The target is the nitroreductase of [Clostridium] aminophilum.

Target sequence: MELGRLFQGCRTYRRFLQEPVPEEVILEMLDNVRMVSSAGNHQTLRFVAVRNPETVERIQPLVKWAAMLPKEIGTPKKHEQPTAWIAIVKTPESGPWSDVDAGIAVESLVMTAYSRGIGSCIMGAIDAPAIAKILDLPDGYSIRMMIALGKPACESHIVDVPENGELKYYVDENRNYYVPKRSTDELAHII

Starting minibinder sequence: FEFDPRFVPASPAKQFESADDKPITVQFYNRPAEDSPNGDLDEYIAYFDEDGKVLFLQMVRRIRR

Every structure and binding outcome here is a prediction from a modeled interface, not a measurement.

## Design 1: positions 47, 56 and 58

Together, Y47R, F56M and Q58R rank far worse than the starting design, which remains the reference. In that binder, Tyr47 on strand 3 packs against target Ile73 and Val171, while Phe56 on strand 4 covers target Leu69, Pro70 and Tyr170. Binder Tyr47 and Gln58 also hydrogen-bond to the target backbone at Val171 and Lys168, respectively. Arginines may fit these sites poorly, but the variant cannot be placed reliably, and no single mutation can be blamed.

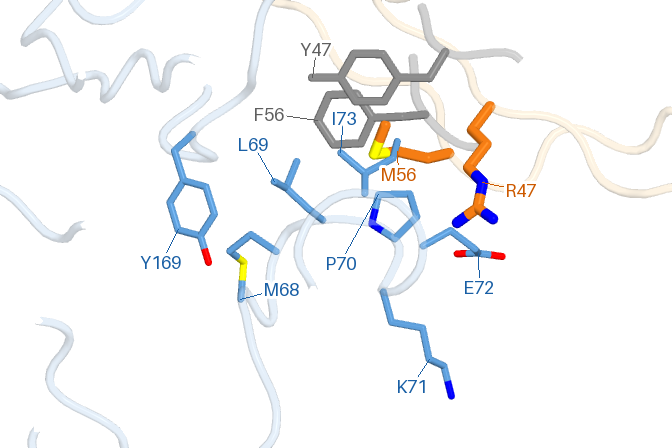
F56M and Y47R are overlaid on the reference pose near target Leu69, Pro70 and Ile73, with old side chains gray, new ones orange and target residues blue. Here and below, any dashes link polar atoms that lie close in one sampled model; a bond that most other predictions lack is treated as absent in the text.

## Design 2: position 56

F56G is expected to enhance affinity and becomes the reference. Glycine gives up the ring's contacts with target Leu69, Pro70 and Tyr170, while neighboring binder Leu55 gains packing against target Glu72. Removing the bulk may let strand 4 settle more comfortably: a side chain can touch several residues and still be a liability.

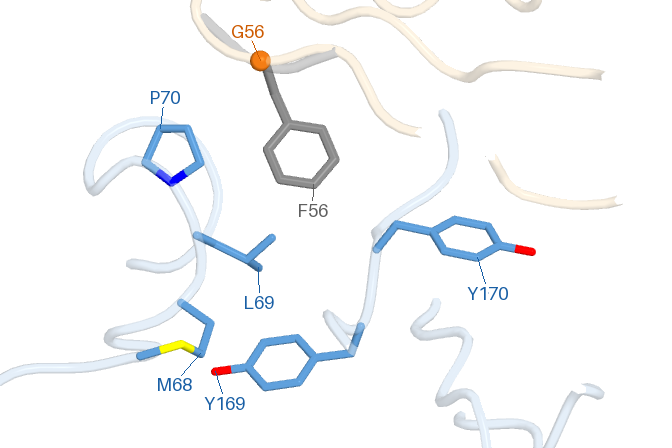
F56G is shown beside target Leu69, Pro70 and Tyr170.

## Design 3: positions 24, 58 and 64

With I24R, Q58N and R64K, the design ranks far worse. In the reference, binder Ile24 meets target Ile73, binder Gln58 hydrogen-bonds to the backbone of target Lys168, and binder Arg64 forms a salt bridge with target Glu163. A charge at a hydrophobic contact or an amide with shorter reach could be costly, though no trustworthy pose is available to check either idea.

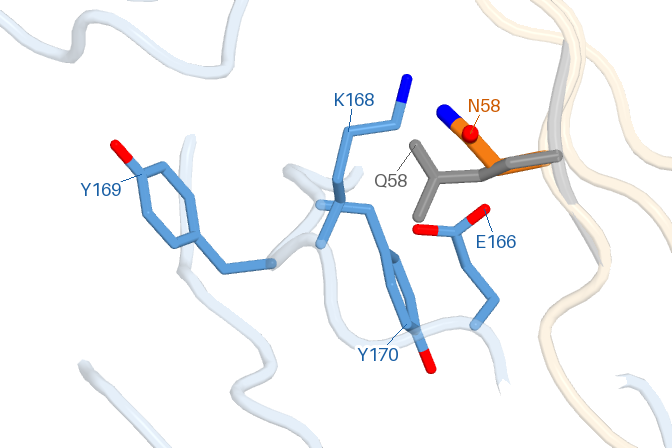
Q58N is overlaid on the reference pose near target Glu166 and Lys168.

## Design 4: positions 16, 60 and 64

F16Y, V60L and R64K are expected to reduce affinity sharply. The binder's Phe16, on strand 1, lies against target Ile73, Glu173 and Arg175, its Val60 touches target Tyr170, and its Arg64 pairs with target Glu163. Each mutation looks conservative, yet together they leave the binding mode uncertain, and their effects cannot be separated.

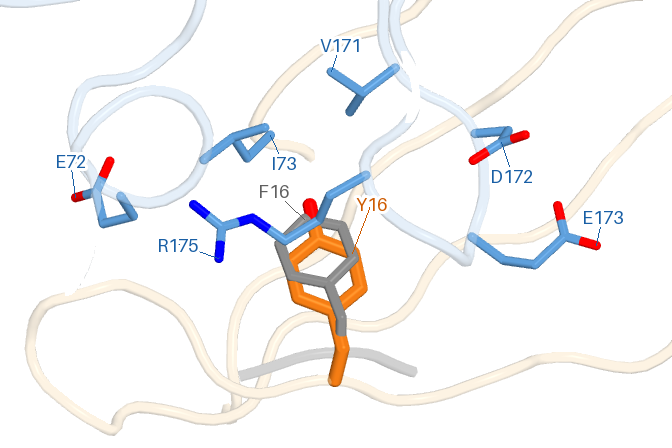
F16Y is shown among target Ile73, Val171, Glu173 and Arg175.

## Design 5: positions 16, 19 and 26

The combination of F16Y, A19G and V26E ranks far worse. Besides changing binder Phe16, it removes the loop methyl group touching target Thr75 and puts an acid where valine met target Glu173, inviting repulsion. No dependable pose emerges. F16Y is common to this design and the previous one, which makes its hydroxyl a suspect without isolating it.

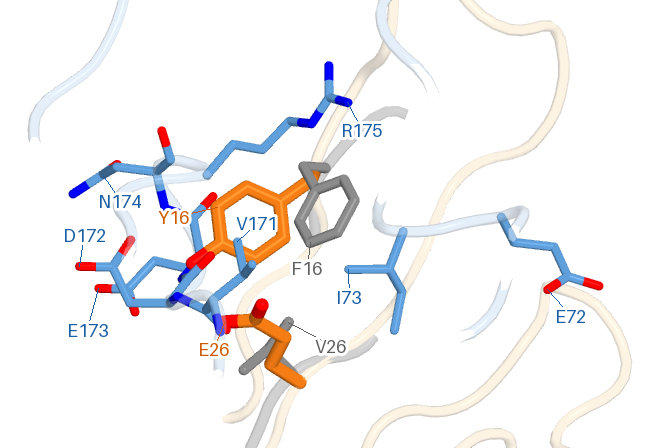
F16Y and V26E are overlaid on the reference pose near target Ile73, Glu173 and Arg175.

## Design 6: position 58

Q58Y ranks worse than the reference. The binder's glutamine packs against target Glu166 and Lys168 and hydrogen-bonds to the latter's backbone. Tyrosine still touches target Lys168, but loses Glu166 and bonds to the backbone of target Met68 instead. The new hydrogen bond apparently does not make up for the original arrangement.

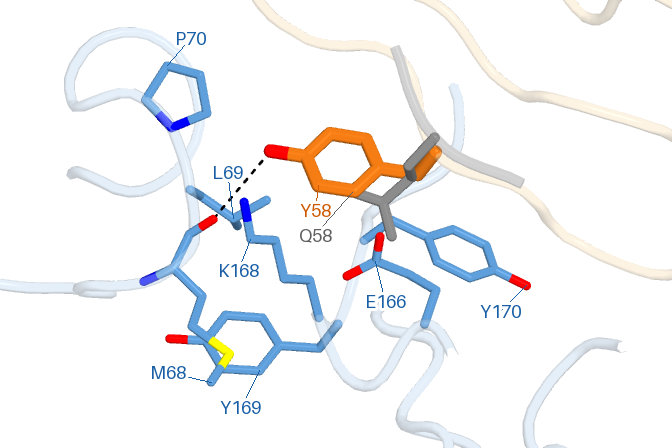
Q58Y is shown with target Met68, Glu166 and Lys168.

## Design 7: position 60

V60I leaves predicted affinity about the same, so the reference keeps valine. Both side chains reach from strand 4 to target Tyr170. Both are also hydrophobic and beta-branched, a shape well suited to strands, which may explain the even exchange.

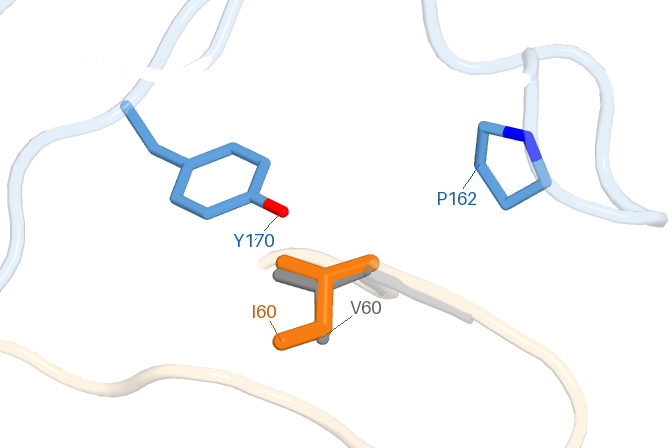
V60I is shown next to target Pro162 and Tyr170.

## Design 8: position 62

R62Y is expected to reduce affinity. Either residue at this strand 4 position rests against target Glu163, but tyrosine offers the acid no positive charge. Binder Gln58 also loses its packing with target Glu166, so the cost may be partly electrostatic and partly a shift along the strand.

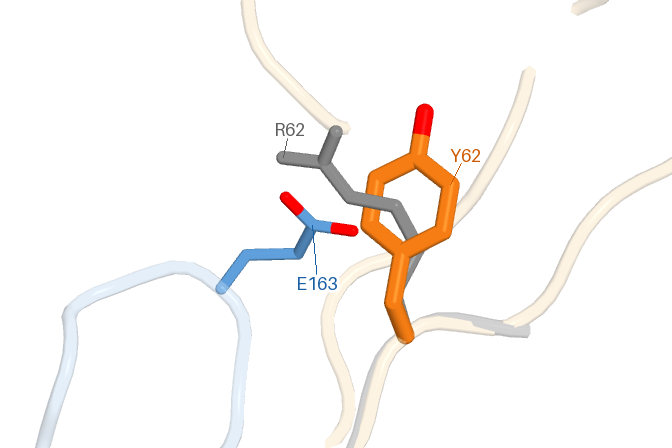
R62Y is shown beside target Glu163.

## Design 9: position 15

Q15Y ranks about level with the reference and is not kept. Glutamine and tyrosine alike only graze target Glu173 from this spot on strand 1, so the larger ring probably has little to engage.

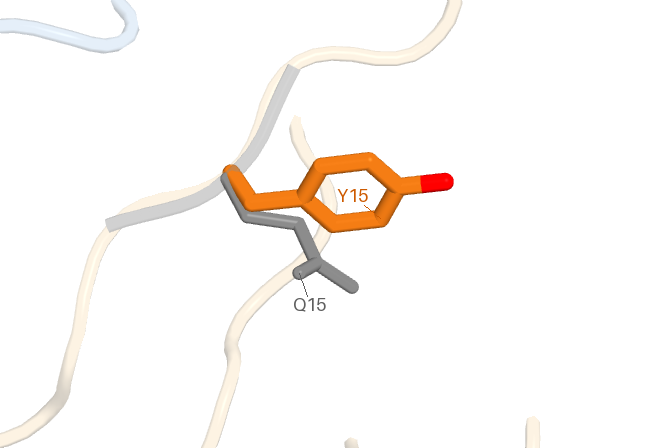
Q15Y is shown with no target residue close enough to draw.

## Design 10: position 14

Little change in affinity is expected from K14R, and lysine stays. Both residues lie against target Glu173 from strand 1, and each supplies a long, positively charged side chain that plausibly serves the same purpose.

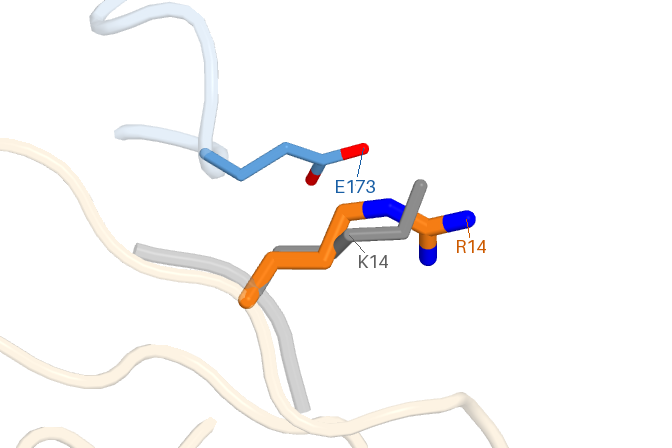
K14R is shown beside target Glu173.

## Design 11: position 55

The L55H mutation ranks worse. Binder Leu55 carries the contact with target Glu72 that appeared with F56G, whereas histidine touches target Pro70 instead. Leucine may fit the nonpolar stem of the glutamate better than a flat, polar ring does.

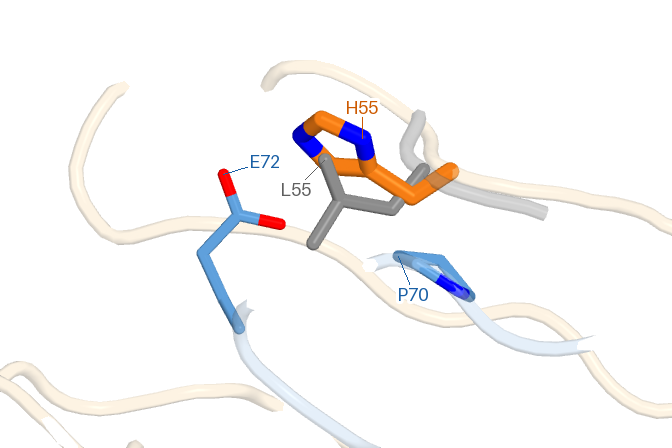
L55H is shown near target Pro70 and Glu72.

## Design 12: positions 5, 45 and 60

P5G, I45V and V60I together rank better, and all three enter the reference. Binder position 5 lies in a loop with no lasting target contact before or after. Positions 45 and 60 still pack against target Tyr170, one now smaller and the other larger, while binder Val26 and Phe28 gain contacts with target Asp172. Redistributed bulk may bring strand 2 closer. V60I alone was neutral, suggesting that at least one of the other mutations is needed.

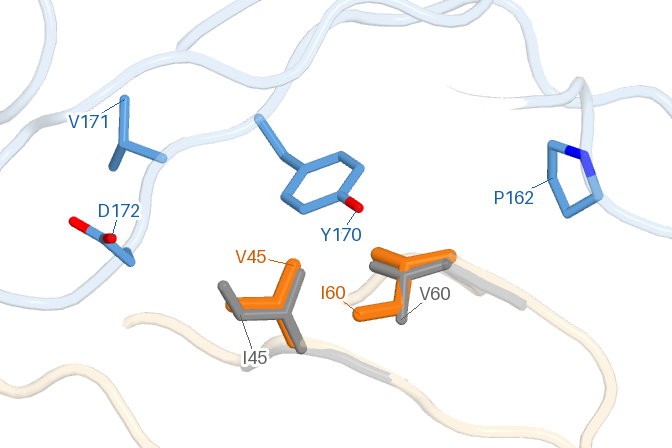
V60I and I45V are shown with target Pro162, Tyr170 and Asp172.

## Design 13: position 60

I60S is expected to reduce affinity greatly. Binder Ile60 sits against the ring of target Tyr170, and with small, polar serine the complex can no longer be modeled with confidence. Since valine and isoleucine both serve here, the likely requirement is enough hydrophobic surface to cover that ring.

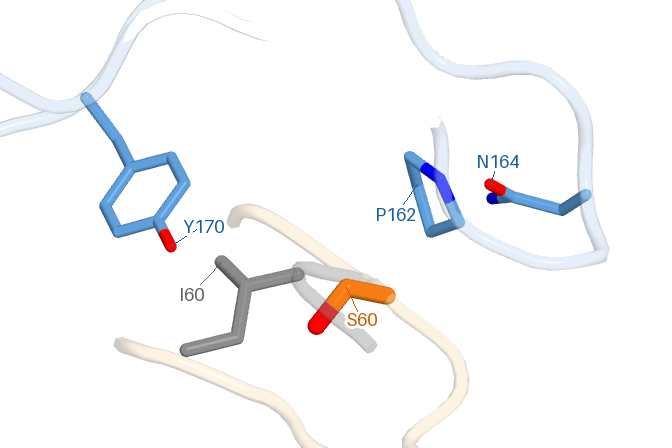
I60S is overlaid on the reference pose near target Pro162, Asn164 and Tyr170.

## Design 14: position 26

V26F ranks worse. Phenylalanine keeps valine's contacts from strand 2 to target Asp172 and Glu173, but binder Ile24, Phe28 and Gln58 lose their packing against target Glu72, Asp172 and Lys168, respectively. The ring may act as a wedge, holding its own contacts while disturbing others.

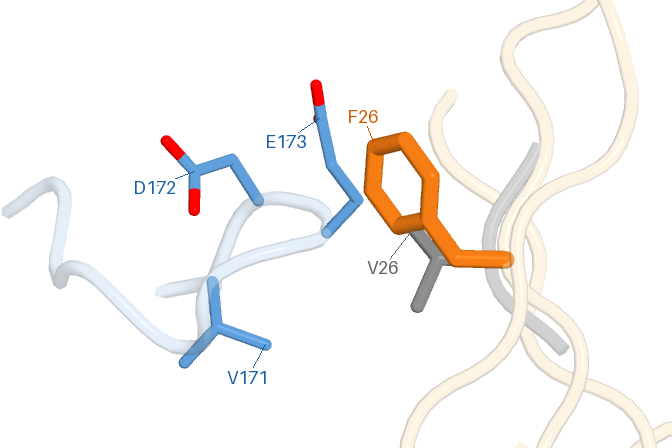
V26F is shown beside target Val171, Asp172 and Glu173.

## Design 15: position 64

With R64H, the ranking hardly moves, and the reference stands. In this reference, binder Arg64 only brushes target Glu163 from its loop, and histidine makes no persistent contact. There is probably little to lose.

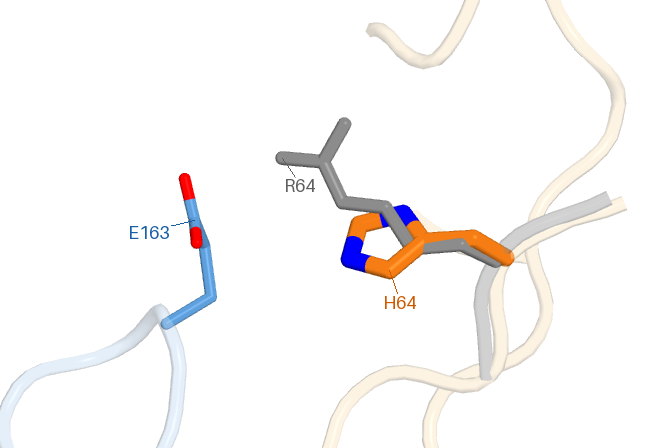
R64H is shown near target Glu163.

## Design 16: position 14

K14R, now tried on the updated reference, ranks about the same and is not adopted. Packing against target Glu173 persists, supporting the view that either basic residue suits this site.

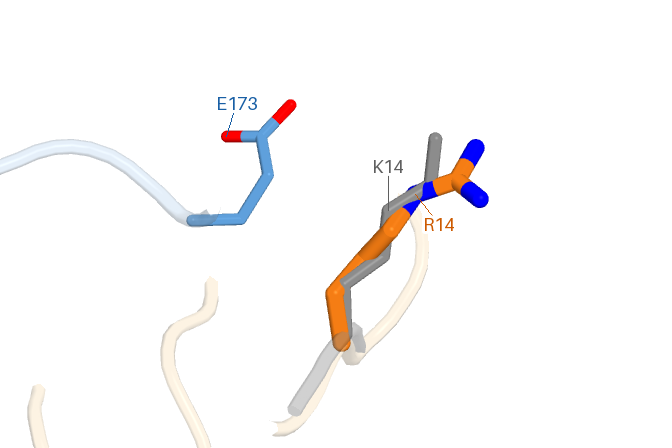
K14R is shown with target Glu173.

## Design 17: position 28

F28Y is expected to enhance affinity and is carried forward. On strand 2, phenylalanine packed against target Asp172, whereas tyrosine only skims target Val171, Asp172 and Glu173. Binder Phe16 gains contact with target Val171, while binder Ile24 and Val26 lose target Glu72 and Asp172, respectively. These mixed changes do not clearly explain the gain.

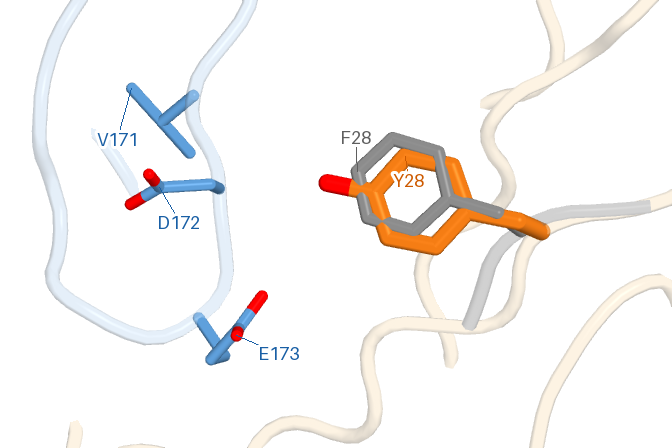
F28Y is shown near target Val171, Asp172 and Glu173.

## What the predictions favor

Design 17 is the best overall. It carries P5G, F28Y, I45V, F56G and V60I, ranks far better than the start, and has a confidently modeled interface.

Final sequence: FEFDGRFVPASPAKQFESADDKPITVQYYNRPAEDSPNGDLDEYVAYFDEDGKVLGLQMIRRIRR

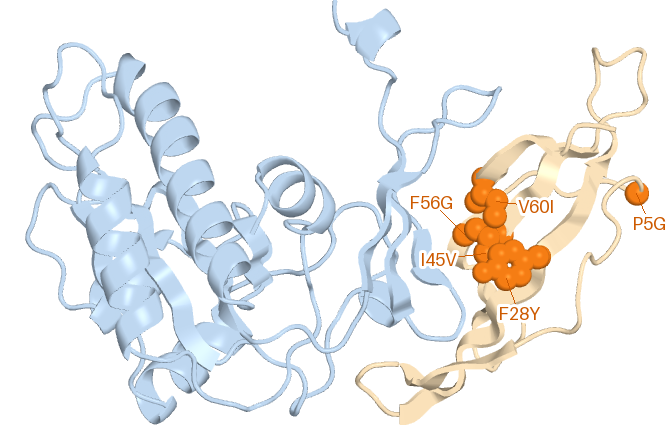
The final complex is shown with the target pale blue, the binder pale orange and side chains that differ from the start as orange spheres.

The predictions favor a hydrophobic center, with binder Phe16, Ile24 and Tyr47 around target Ile73, and beta-branched side chains at binder positions 45 and 60 against target Tyr170. Binder Tyr47 and Gln58 add hydrogen bonds to the target backbone, and Leu55 covers target Pro70 and Glu72. Single mutations support leucine at 55, glutamine at 58, valine or isoleucine at 60, and, over phenylalanine, glycine at 56 and tyrosine at 28. Preferences at 16, 24, 45 and 47 are less certain, because these changed only in combinations.

Around that center, the favored design matches charges: lysine at 14 (arginine does as well) faces target Glu173, binder Arg62 faces target Glu163, and binder Glu17 and Asp21 pair with target Lys77. Binder positions 15 and 64 tolerate the single mutations tried. The predictions argue against a small polar residue at 60, aromatic replacements at 26, 55, 58 and 62, and, more tentatively, new charges at 24, 26 and 47.